# Substitutions in a minibinder against 3-oxoacyl-ACP reductase

This site on a gammaproteobacterial 3-oxoacyl-ACP reductase poses a mixed chemical problem. It has a β-strand whose backbone needs hydrogen-bond partners, largely nonpolar helical surfaces beside it, and acidic residues at the rim. A binder has to cover the greasy parts without stranding the polar groups.

Target sequence: MFAAAVDTFGGVDILVNNAGIFIPKPFAEYTEADVDALVGTNLKGFFYPSQAAARIMTAQGHGHIIAITASVALQPDTRVPALLPVLVKGGLNQAVKGLALELAASGVQVNAVAPGIIDTPLHSGNVEGLGALSPSGRTGSPQDVVDAVLYLTDARFVSGVILPVDGGSTAGTWH

Starting binder, 65 residues: MKIVFYLATPKVPHNFEFNVKKEGRKKFILEVFKFFLKVQSEDYSKEELKKAYEEFKEELKKKFQ

The predicted pose of the binder on its target:
């Protein structure tokens, strides 16, 4: 994995791991296909690319793994029935901390950005209703997520952090 | 800076592997993240997704290499 980056550039400085899909459903409605999809995409999509990057980065003595997770995995909300993503992405949030600790002595940082509800270019028209899931009454933008990633790329003494980009949705009870 | 942006969808995972100057990092990360949001929100076949990845990769090469 990353053979072109190693062959062409001599290594990897940053991995942005944006492995994931989001499948909101009532718990009883999840199918085996849903579970297989999230395990294959989110869990394995974090594990194997991060493992390959970690091997390269530890040999280099530097690097930074930045995972994109989800704010619902920090603080579940019954208005968003999403237990399967909570299970998988919640585990990823803890794995980011564990991997950050394991790789710290090698000069490698590991962090996550946990977005809330973000406007996409192909909205189904549900953006205005989704704003109610934020204390501010609005959704975030792709730029909001990217700004957090950029901060982390330059943050030399930040490791093991799950940075919410959610307009305060996970700060506490706010209804 | 040597940035790998890893995308995983249920059908086809892909890497975007680029050496990006510091001044270009925001634009690079934003373009790849927007592309990800687009392919996540559309019902691409496996073949359509592979084609979209290759076309986008060539676009990134022109902009950032």

The binder's first strand pairs with the target's I14 to N18, its second strand lies by the target's N-terminal helix, and its own helix covers target residues 142 to 154. All structures and outcomes here are computed predictions, with no experimental check. Each mutant is built on and compared with the reference, meaning the best design so far. Substitutions always refer to the binder.

## Q40R

Q40R is predicted to be tolerated, and the reference stays as it is. The glutamine, on the binder's helix, hydrogen-bonds to the backbone of target G20 and touches target I21. Arginine only grazes G20, which suggests that these contacts contribute little.

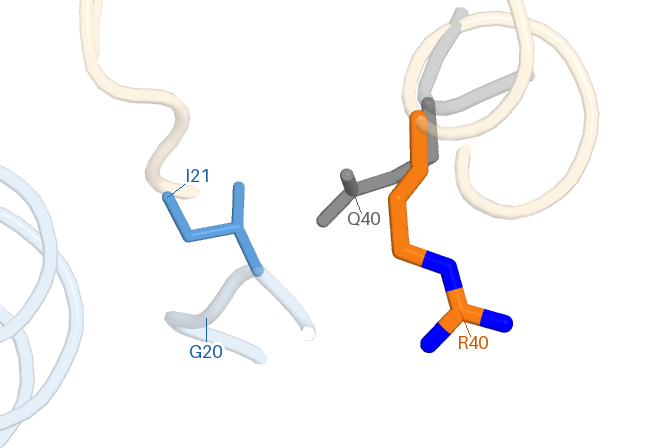
Q40R with target G20 and I21; in the close-ups the old side chain is gray, the new one orange and the target's residues blue. The close-ups each come from a single predicted structure, whose polar contacts are dashed; a bond that most other predictions lack is treated as absent in the text.

## P10E

P10E makes no appreciable difference to predicted binding and is not kept. The loop proline rests on target I21, whereas glutamate meets target A37. Binder Q40 also leaves I21, so covering that residue seems optional.

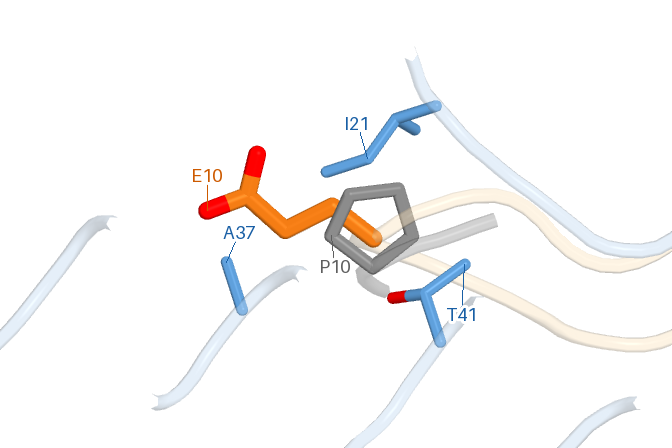
P10E with target I21, A37 and T41.

## I3R, L7M and L37F

Together, I3R, L7M and L37F are predicted to impair binding and are dropped. On the first strand, R3 adds a salt bridge to target D154 and a hydrogen bond to the backbone of target T153, while M7 reaches target V16. On the helix, F37 keeps leucine's partners, target T120 and P142.

The binder also settles differently, and its K2 loses a backbone pairing with target D13. Disturbed strand pairing may outweigh the new polar contacts, but no single substitution can be blamed.

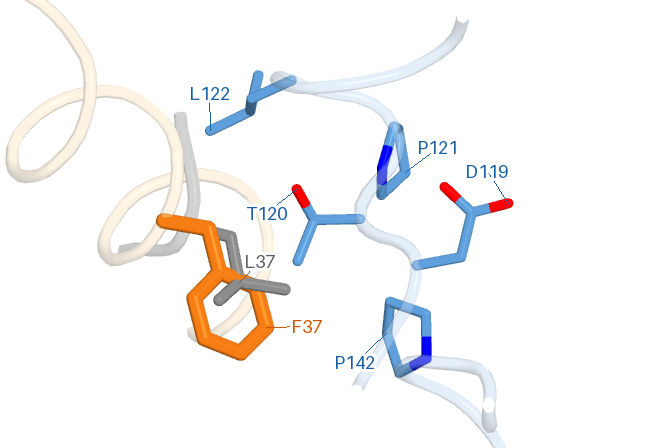
L37F with target D119, T120, P121, L122 and P142.

## E17P

E17P is predicted to be advantageous and becomes the reference. The second-strand glutamate lies against target A5, while proline only brushes A5 and target F9. Elsewhere, binder A8 gains a backbone hydrogen bond with target N18, and binder F33 reaches target I68.

Proline may help by restricting the backbone or by removing a charge from a nonpolar surface. Its own light contacts hardly explain the gain.

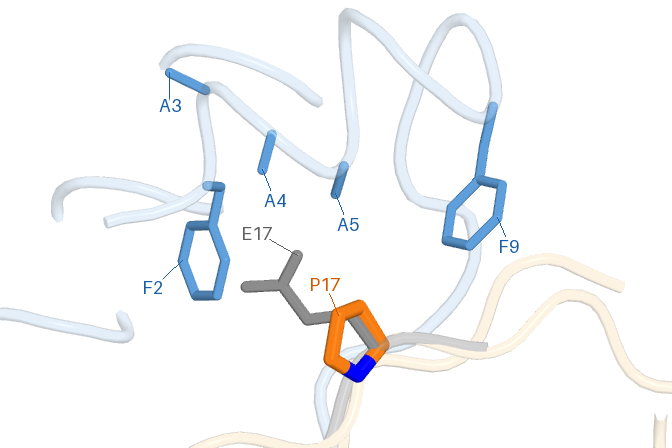
E17P with target F2, A3, A4, A5 and F9.

## K2G and L30P

The K2G and L30P pair is predicted to be damaging and is discarded. Glycine preserves the strand pairing but loses lysine's hydrogen bond to the backbone of target F9 and its contact with the neighboring loop. On the helix, P30 retains target V146 but gives up P142 and Q143, and binder K26 loses its salt bridge to target D147.

Glycine tends to loosen strands and proline to distort helices, so either could be responsible.

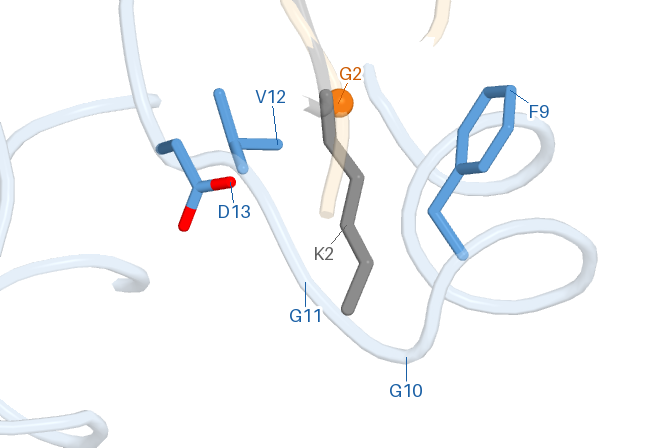
K2G with target F9, G10, G11, V12 and D13.

## N19F

Predicted binding is impaired by N19F, so asparagine stays. Both side chains lie against target F9 from the second strand, and the aromatic ring finds no additional partner. Meanwhile, the bond between binder A8 and target N18 disappears, as does the contact of binder I29 with target V149. The extra bulk may unsettle the wider fit.

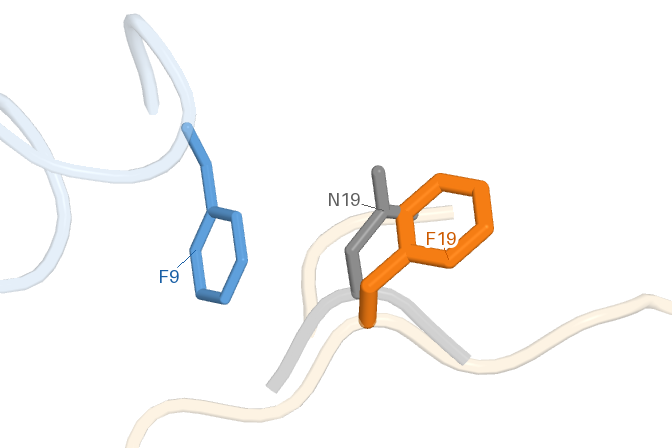
N19F with target F9.

## F33L

F33L is predicted to be damaging and is not adopted. From the binder's helix, phenylalanine spans target N18, I68, P142, V145 and V146, linking the target's sheet to its helix. Leucine reaches only P142 and V145. It is still hydrophobic, but apparently lacks the length and breadth to fill this space.

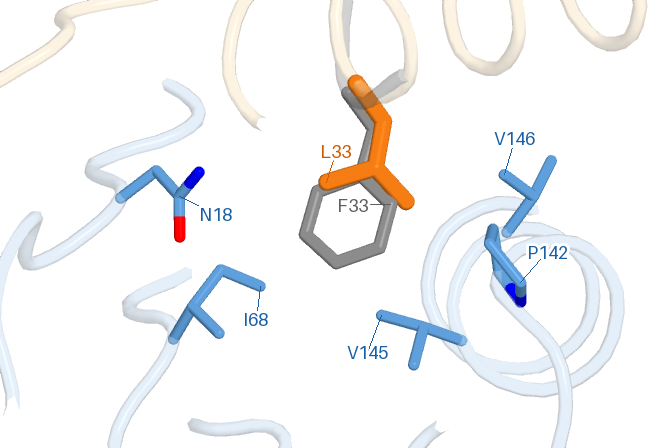
F33L with target N18, I68, P142, V145 and V146.

## T9I and I29V

Combining T9I with I29V is predicted to impair binding, leaving the reference unchanged. Loop residue 9 makes only glancing contacts either way, with target T41 before and with I21 as well afterward. On the helix, the shorter V29 keeps target V146 but trades V149 for L150.

Hydrogen bonds from binder A8 to target N18 and from binder Q40 to target G20 also go. A poorer fit at 29 is plausible, but the two effects cannot be separated.

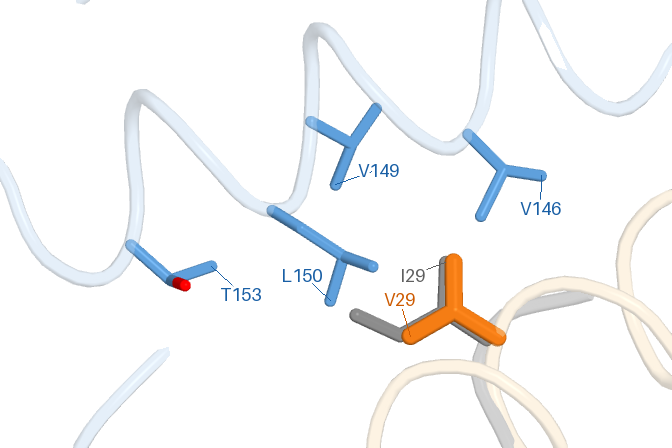
I29V with target V146, V149, L150 and T153.

## P10D, N15I and K34L

P10D, N15I and K34L are jointly predicted to improve binding, and all three enter the reference. D10 exchanges proline's contact with target I21 for a hydrogen bond from its backbone to target T41. On the second strand, asparagine hardly reaches target M1, whereas I15 sits against target F2. On the helix, L34 takes over lysine's contact with target P142.

Nonpolar side chains should suit F2 and P142, although the credit belongs to the set. The bond between binder A8 and target N18 is lost here too, so it is evidently not essential.

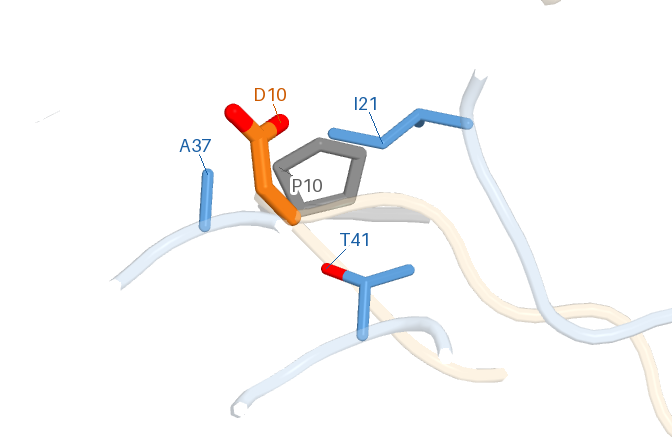
P10D with target I21, A37 and T41.

## L30I

L30I is predicted to be severely damaging and is rejected. Both isomers touch target V146, but binder R25 loses its hydrogen bond to target T153, binder I29 leaves target V149, and binder F33 moves off target P142 toward V16 and I68.

The local contact does not explain so large a penalty. Isoleucine's β-branch may change how the helix sits, and the earlier mutant containing L30P also had a less helix-friendly residue here.

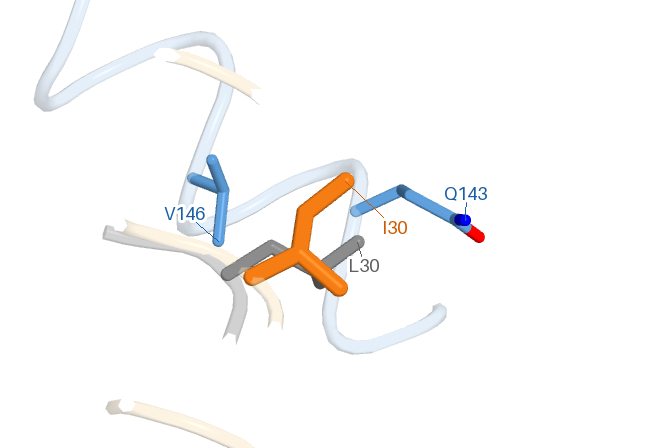
L30I with target Q143 and V146.

## Y6N

Y6N is predicted to impair binding, so tyrosine remains. This first-strand ring contacts target F2, N17, A19, G45 and P49. Asparagine keeps the strand pairing and adds hydrogen bonds to target N17 and the backbones of A19 and G45, but loses nonpolar contact with F2, A19 and G45.

Polar groups must shed water to form such bonds, which probably makes them a poor exchange for a buried ring.

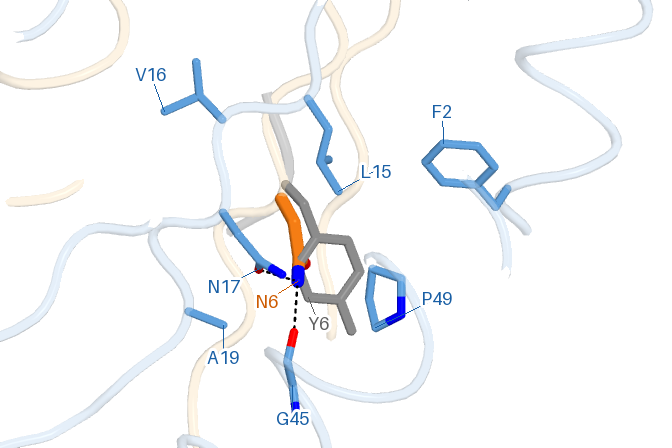
Y6N with target F2, L15, V16, N17, A19, G45 and P49.

## L7I and K22R

L7I with K22R is predicted to be advantageous, and both are carried forward. I7 has less contact with target N18 than leucine does, though β-branched residues generally favor strands. On the helix, K22 only just reaches target D154, while R22 forms a salt bridge with it. Binder F33 also regains target I68.

The salt bridge is an appealing explanation, but neither substitution is tested alone.

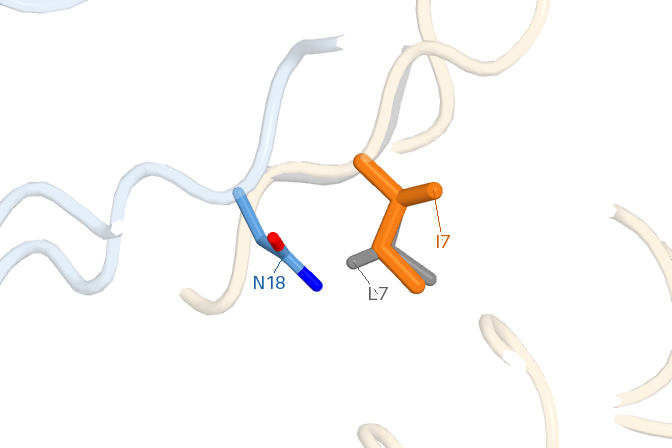
L7I with target N18.

## F36M

With F36M the prediction is for impaired binding, and the reference keeps phenylalanine. Both residues touch target N18 from the helix, but binder F33 loses target I68 and binder L30 loses target Q143. The rigid ring may brace its neighbors better than a flexible methionine can.

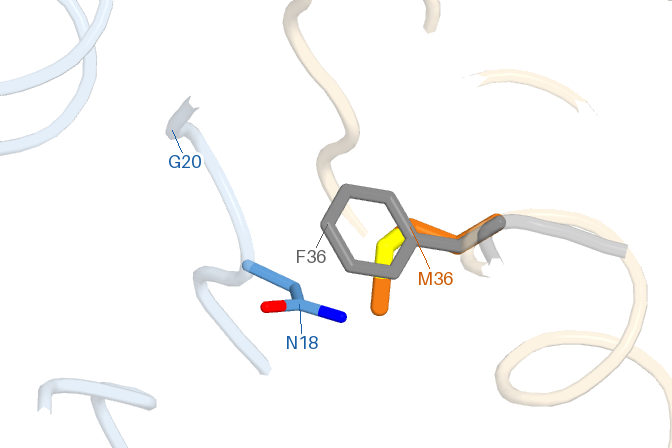
F36M with target N18 and G20.

## M1L, Y6M and I29K

The combination of M1L, Y6M and I29K is predicted to be highly damaging and is abandoned. At the start of the first strand, L1 keeps target D13 but loses I14. M6 touches target F2, N17 and P49 without tyrosine's side-chain contacts to A19 and G45. K29 leaves target V146 and V149 for a hydrogen bond to T153 and a salt bridge to D154.

The binder changes position, and its A8 no longer pairs with target G20. Losing both the ring and a hydrophobic helix contact is a likely cause, though the individual shares are unknown.

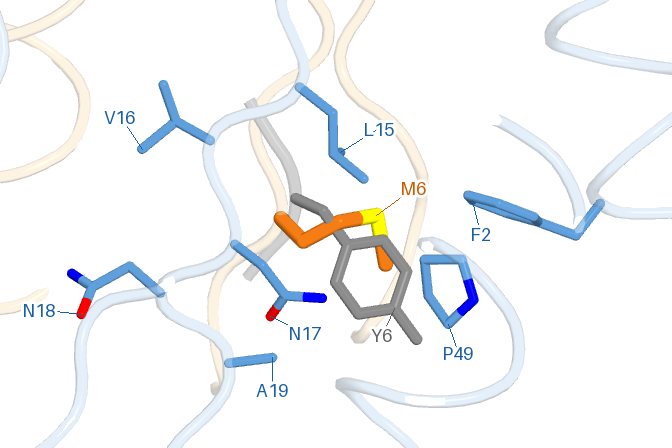
Y6M with target F2, L15, V16, N17, N18, A19 and P49.

## A8N

A8N is predicted to be neutral and is not retained. At the end of the first strand, asparagine preserves alanine's contact with target A19 and its backbone pairing with target G20, and also touches target T41. The backbone seems to do most of the work here.

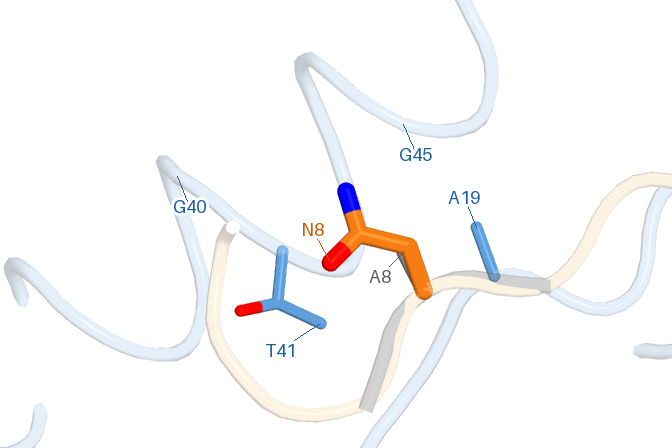
A8N with target A19, G40, T41 and G45.

## V4W

V4W is predicted to improve binding and gives a new reference. The first-strand valine contacts target F2, F9, V12 and L15. Tryptophan gives up F9 but keeps the others and extends to target A5, V6, A52, A53 and I56, with backbone pairing to I14 and V16 intact.

The indole appears to fill a hydrophobic pocket between the target's helices and strand that valine leaves partly empty.

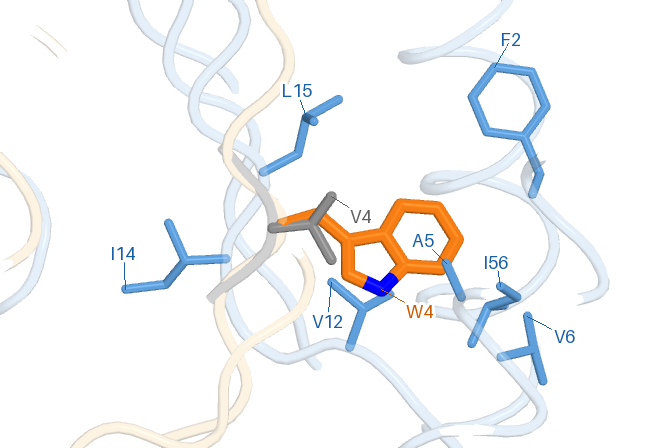
V4W with target F2, A5, V6, V12, I14, L15 and I56.

## I29W

For I29W, the prediction is a large impairment of binding, so isoleucine stays. Tryptophan retains target V146 and V149 and adds V16 and L150, but binder F33 loses target I68 and binder A8 loses its bond to target N18.

The ring may wedge the binder's helix out of place. Mutants with valine or lysine here also fare worse, albeit with other changes, which is consistent with a need for a medium-sized hydrophobe.

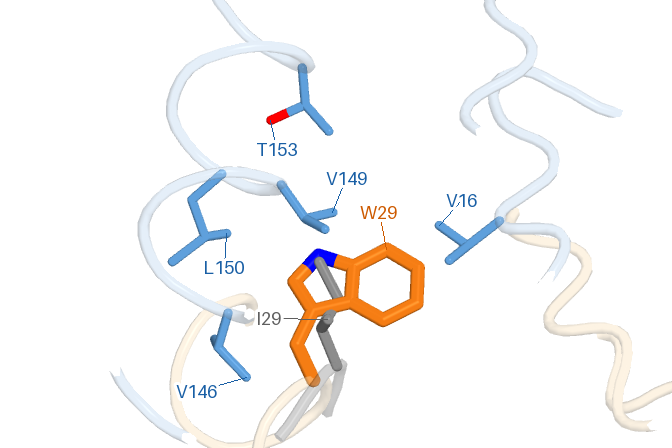
I29W with target V16, V146, V149, L150 and T153.

## What this target wants from a binder

The best design carries V4W, L7I, P10D, N15I, E17P, K22R and K34L. It is predicted to bind far better than the starting design, and its interface is modelled with confidence.

Final binder: MKIWFYIATDKVPHIFPFNVKREGRKKFILEVFLFFLKVQSEDYSKEELKKAYEEFKEELKKKFQ

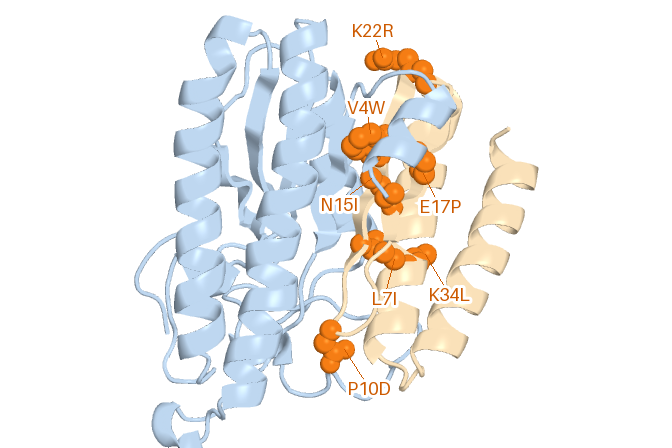
The whole final complex, with the target pale blue, the binder pale orange and side chains that differ from the start as orange spheres.

The predictions favor a first strand paired along target D13 to G20, with a large aromatic at binder position 4 in the hydrophobic pocket and tyrosine at 6 over target G45 and P49. On the second strand they favor proline at 17 and, as part of a set, isoleucine at 15 against target F2.

The binder's helix does best with I29, L30 and F33 on the target's nonpolar patch from P142 to V149, and with F36 against target N18. Its basic R22, R25 and K26 complement target D154 and D147 at the rim, although their separate contributions are untested. Binder positions 8, 10 and 40 appear more permissive.

The predictions argue against replacing the rings at 6, 33 and 36 with smaller or more flexible side chains, adding bulk at 19 or 29, and putting isoleucine or probably proline at 30. They also disfavor gaining polar contacts at the expense of hydrophobic burial or strand pairing.